The target is an FCD domain-containing protein from Microbacterium.

Target sequence: MLELTELRRVLEPHAAALAAARIDDETVEALDRVLDEIEATTDFEAQSRLDHEFHMAISGVAGNEALTSLIDVLRSRSRAYRISDPEDAAELKVHSDAGHRAILRGLAAADPVAASAAASAHVAYTEYWVRRYSGLED

Starting minibinder sequence: GREAIIEILREGLANPDDPRIVAKYVAFFVENIAEVLDPDNDDTDEDWFKKAKAMFASPNIEEKIEKSKKQFPLEIMKKILQLLLKDFEN

Folding the sequences together gives this model.
Amino acid sequence: MLELTELRRVLEPHAAALAAARIDDETVEALDRVLDEIEATTDFEAQSRLDHEFHMAISGVAGNEALTSLIDVLRSRSRAYRISDPEDAAELKVHSDAGHRAILRGLAAADPVAASAAASAHVAYTEYWVRRYSGLED
Amino acid sequence: GREAIIEILREGLANPDDPRIVAKYVAFFVENIAEVLDPDNDDTDEDWFKKAKAMFASPNIEEKIEKSKKQFPLEIMKKILQLLLKDFEN
């Protein structure tokens, strides 16, 4: 499990870096609208679907089907963890939404280093919460 | 099973500085990643060895190798195999 999370920390920043080098303004605007929907939704399943859509769109821009397939499978293994404490769930959402915006800023600036760094921080923060609430700790 | 997956991963890492070999095995695991990581998968060791042999003998293997090399720096391809192997050994 930790090794699979380490793999996400390698692959997702790589996808963000590739996307930053290739993304166009139309796709940045589409991603911006997806993030607006994520931020506005209170429904867990809708938020999870939109979160997945955001990250898969980034891999799609990279033009790398292998990377997309790996990230999809690895992310699917993470989605089973729902935070039951309302205050912790709200804290995760604030940081997750901010992490998405940091990634999008790197993409909009066509800055692979900024996009990659933001993606790395985002995955690391998500990993912190998964470990806190997973059966691996309890 | 699990032992075949470990052996195939080790074969991919036996020549870690050869991008062609590493890319070939990365292509294999990318195509099969959902089944590889599925805890309910019941493929036997023989099933996995047959899948690997069939893919490596296929007429489009060269295309798949070149695609993986284009899609991933060698260092990332090595990490894919290394981290999968570490997961299966533990």

All structures and binding effects described here are computed, not measured.

What does I80->K do to the starting binder, whose helix 5 rests this isoleucine against the target's L11 and L70?

It is predicted to impair binding severely, and no reliable bound arrangement emerges. The likely reason is the cost of burying a charge among leucines. The starting design remains the template, the best design so far, on which each step builds.

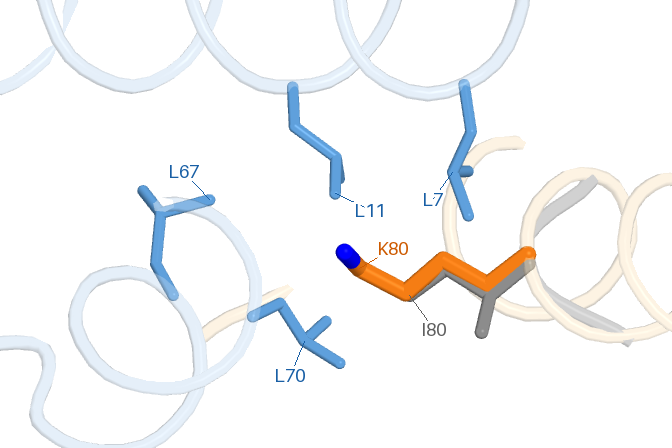
I80->K overlaid on the earlier design's pose, with the old side chain gray, the new one orange and target residues L7, L11, L67 and L70 blue. In every panel, a dashed line is a polar contact in that particular model; the description keeps to bonds found in a majority of the models.

Q71, in binder helix 4, lies against target N64 and forms a backbone hydrogen bond with it. How does Q71->V fare?

The variant is predicted to bind much more weakly. Valine meets the target's N64 and L67, and the backbone bond shifts to H14, but binder L37, F72 and I80 each lose a hydrophobic contact. Branching close to the backbone suits helices poorly and may disturb the fit.

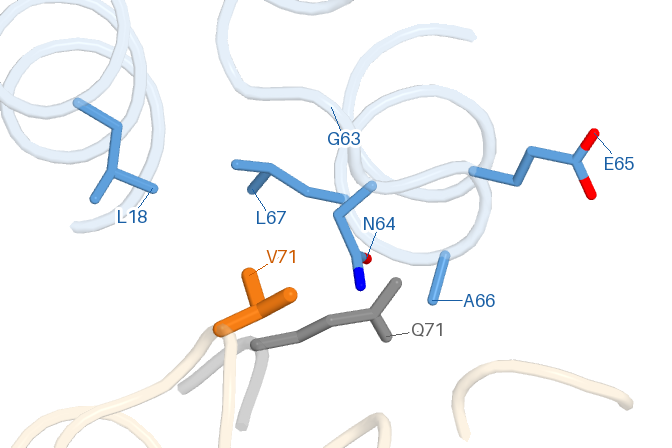
Q71->V beside target N64, A66 and L67.

What about P39->D, in a binder loop where proline only grazes target R77?

This step is predicted to be harmless but brings no gain, so it is not kept. Aspartate forms a salt bridge with R77, perhaps too exposed to water to contribute much.

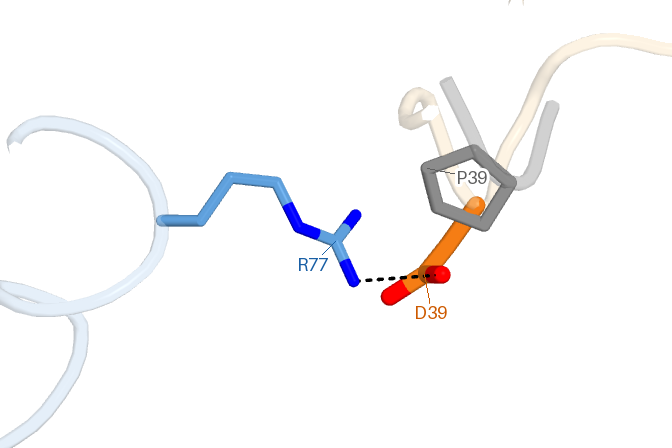
P39->D with target R77.

A34, in binder helix 2, just reaches target V73. What follows from A34->F?

The mutation is predicted to be very damaging. The ring does settle against V73, so the contacts alone do not explain the result. Possibly there is too little room for such bulk between the helices.

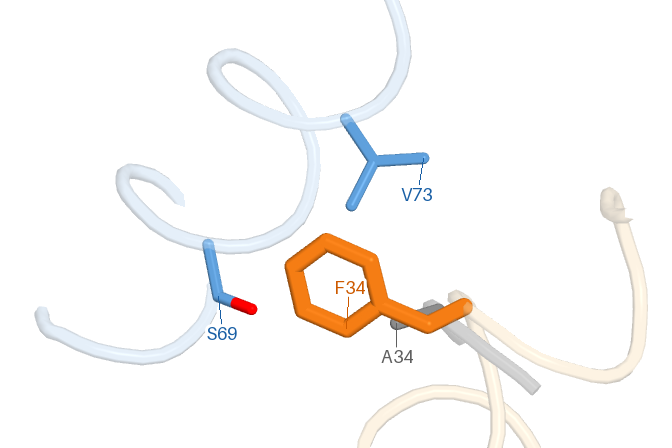
A34->F near target S69 and V73.

How does K86->M affect binder helix 5, where lysine leans on target E3?

It is predicted to leave binding about the same, and the template keeps lysine. Methionine also lies against E3, suggesting that the positive charge matters little in this template.

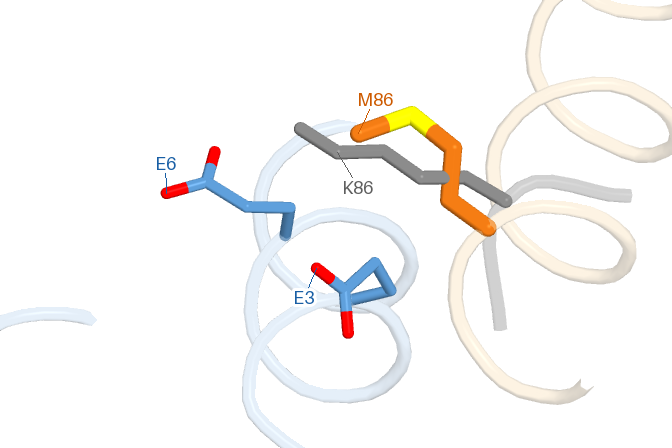
K86->M with target E3 and E6.

V30, in binder helix 2, sits against the target's A66 and L70. What comes of V30->A?

This is predicted to weaken binding. Alanine retains both partners and adds a backbone hydrogen bond to target S69, but binder I80 loses touch with L70. The smaller side chain probably fills this hydrophobic patch less well.

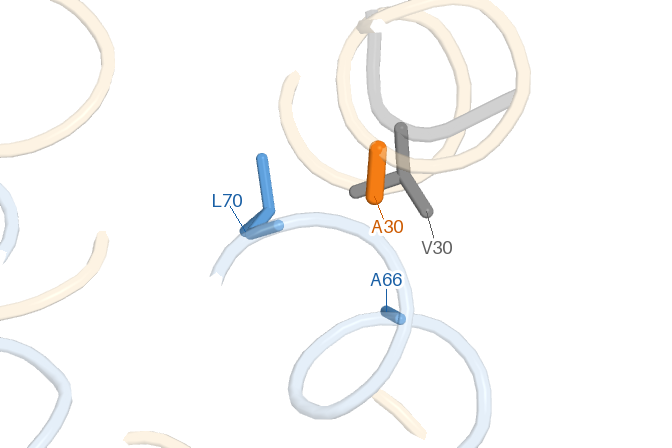
V30->A facing target A66 and L70.

And F72->H, where a binder loop lays phenylalanine across the target's A66 and L67?

The swap is predicted to be highly harmful, and the binder can no longer be placed with confidence. Histidine is smaller and more polar, so it is probably a poor substitute on this nonpolar surface.

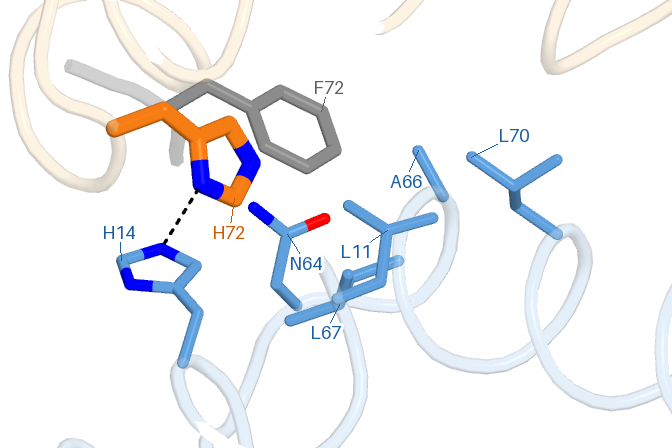
F72->H among target N64, A66, L67 and L70.

The binder's loop residue D38 makes only glancing contact with target R77. Does D38->E make a difference?

Yes, it is predicted to impair binding. Glutamate still hardly reaches R77, while binder D87 loses its contact with target L4. The local contacts offer no clear explanation.

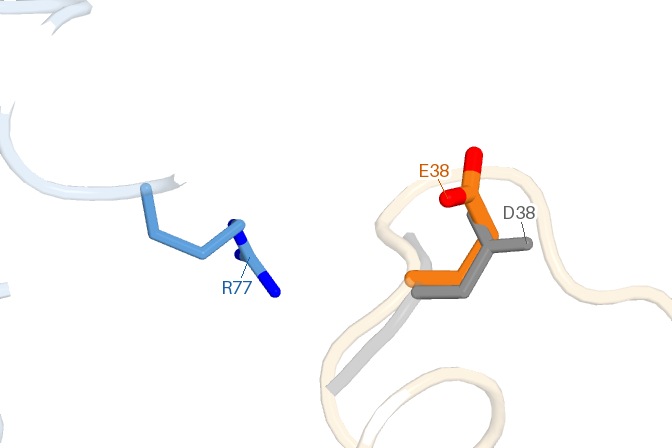
D38->E next to target R77.

D87, in binder helix 5, hydrogen-bonds to the backbone of target M1 and touches L4 and the similarly charged E3. What is the effect of D87->R?

Reversing the charge is predicted to be tolerated, without benefit, so the template is still the starting design. Arginine touches only E3, and binder L37 and I80 let go of target V73 and L70, respectively. These losses may cancel any relief from repulsion.

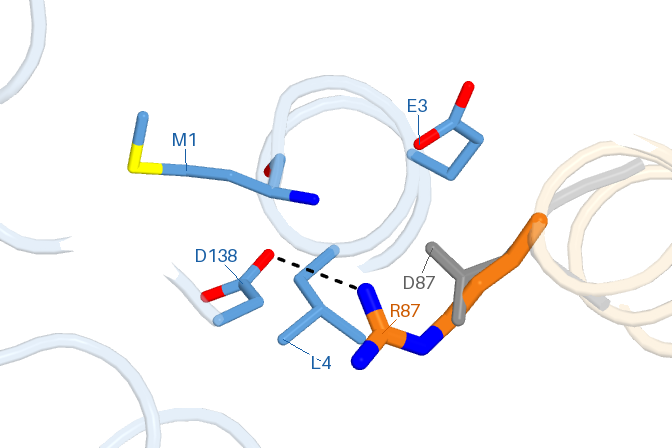
D87->R with target M1, E3, L4 and D138.

What does D87->S do, replacing that same aspartate beside the target's M1, E3 and L4?

It is predicted to improve binding, and this variant becomes the template. Serine keeps only the E3 contact, while binder A34 gains a backbone hydrogen bond to target R77. A small neutral residue plausibly removes the repulsion without introducing arginine's bulk.

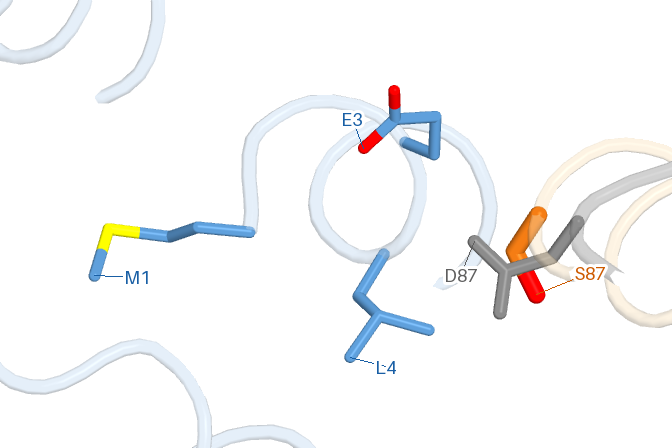
D87->S with target M1, E3 and L4.

K79, in binder helix 5, lies along target V10. How does K79->V turn out?

It is predicted to weaken binding greatly. Valine still meets V10, but binder P73 parts from target H14. Lysine's long, flexible chain may suit this helical site better than a short, branched one.

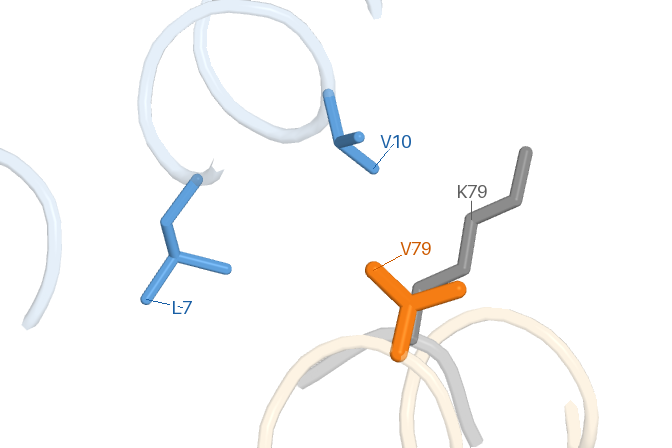
K79->V near target L7 and V10.

What happens with L83->A, where binder helix 5 presses a leucine against the target's E6 and L7?

The variant is predicted to bind more tightly, so the template now carries D87->S + L83->A. Alanine keeps both contacts. Binder K86 now reaches target E6 and binder S87 hydrogen-bonds to the backbone of target E3, although the salt bridge from binder K67 to target E65 is lost. Less bulk may let this end of the helix settle closer.

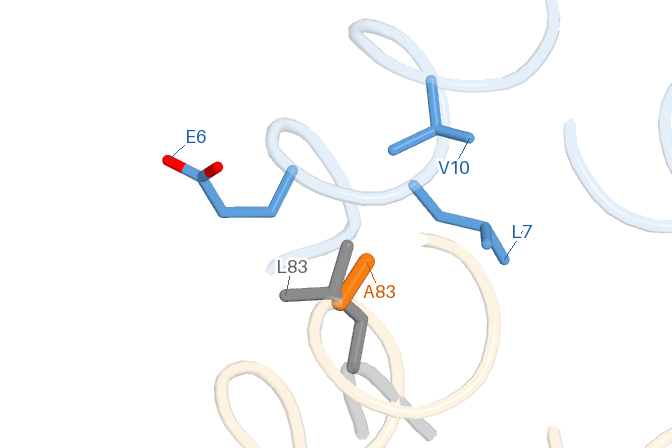
L83->A facing target E6, L7 and V10.

With binder S87 now bonded to the backbone of target E3, what does S87->E bring?

The step is predicted to be harmful, and serine stays. Glutamate touches the target's E3 and L4 and hydrogen-bonds to the backbone of L4, T5 and E6, while binder D38 gains contact with target R77. Returning a negative charge to the neighborhood of E3 and E6 probably outweighs these additions.

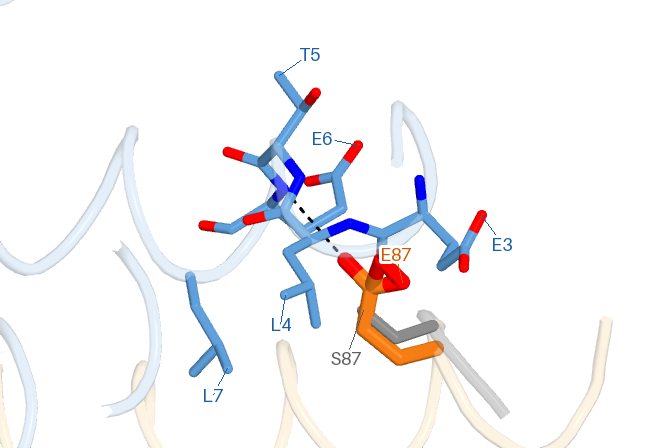
S87->E alongside target E3, L4, T5 and E6.

Back at binder V30, which covers the target's A66 and L70, how does V30->S compare with the template?

It is predicted to bind far more weakly. Serine merely brushes L70, though binder K67 regains its salt bridge with target E65. Together with the alanine result, this suggests that both size and hydrophobicity count here.

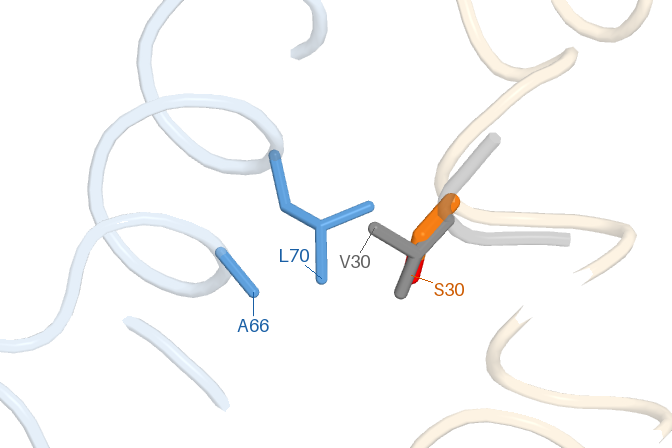
V30->S facing target A66 and L70.

L37, in binder helix 2, nestles against the target's L4 and V73. Where does L37->Q lead?

The mutation is predicted to impair binding sharply. Glutamine keeps both partners, adds the target's L74 and R77, and hydrogen-bonds to the backbone of V73. Binder P39 also meets R77, but binder V30 and P73 lose target A66 and H14, respectively. A polar amide among hydrophobic side chains likely costs more than the new contacts repay.

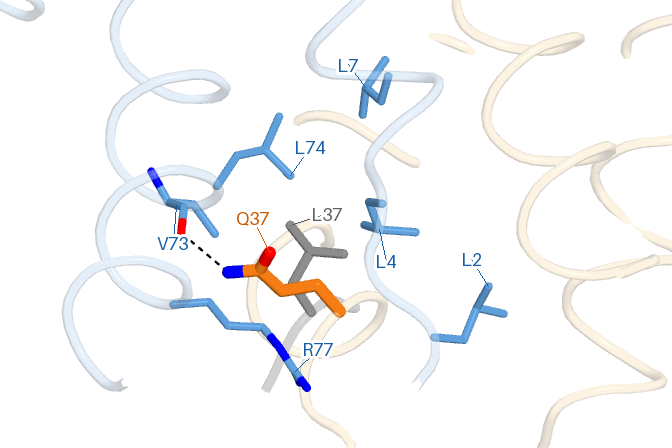
L37->Q among target L4, V73, L74 and R77.

What of Q71->E, at the binder glutamine that touches target N64 and forms a backbone hydrogen bond with it?

This is predicted to be tolerated, with no real change, and is not adopted. Glutamate preserves both interactions and adds a hydrogen bond to the backbone of target A66. Given the valine result, shape seems to matter more than charge here.

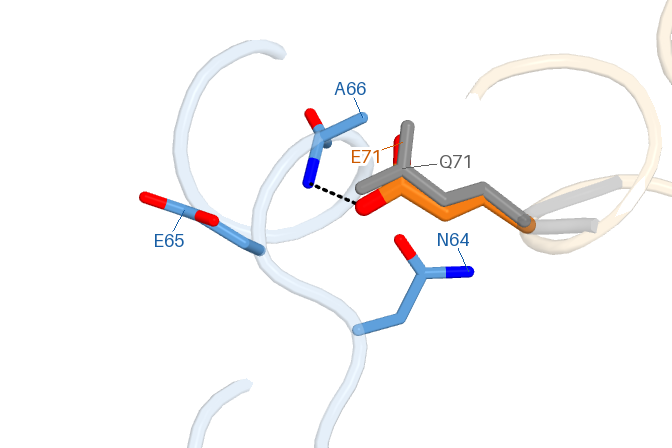
Q71->E beside target N64, E65 and A66.

Which design comes out best overall?

It is the one carrying D87->S + L83->A, which is predicted to bind much more tightly than the starting design and has a confidently modelled interface.

Final sequence: GREAIIEILREGLANPDDPRIVAKYVAFFVENIAEVLDPDNDDTDEDWFKKAKAMFASPNIEEKIEKSKKQFPLEIMKKILQALLKSFEN

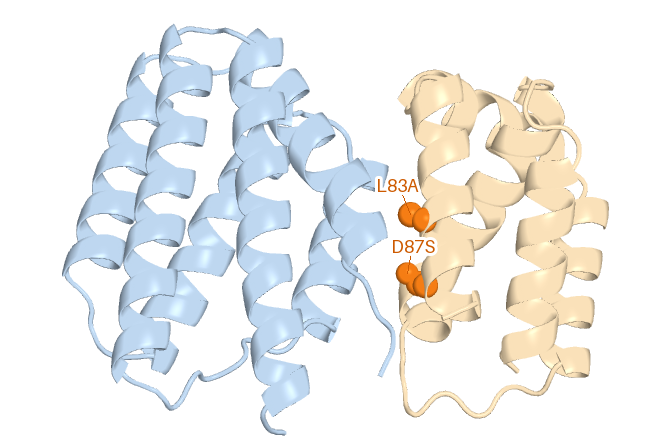
The whole final complex, with the target pale blue, the binder pale orange and the side chains from L83->A + D87->S as orange spheres.

What, then, does this target want from a binder?

The predictions favor a well-fitted hydrophobic center. Binder V30, I33 and L37 cover the target's A66, L70, V73 and L4, binder F72 covers target A66 and L67, and binder I80 meets target L11. Around them, binder P73 and I76 rest on target H14, and binder L84 and F88 on target L7 and L2. Long side chains without branching near the backbone are favored at binder positions 71 and 79. Small ones are favored elsewhere: alanine at 34 and 83, and neutral serine at 87, near the target's acidic E3 and E6.

The predictions argue against polar or charged replacements at binder positions 30, 37, 72 and 80, shrinking V30, a large ring at 34, valine at 71 or 79, lengthening D38, and negative charge at 87. An added hydrogen bond or salt bridge does not reliably improve predicted binding, and matching each side chain's size and polarity to its surroundings appears to matter more.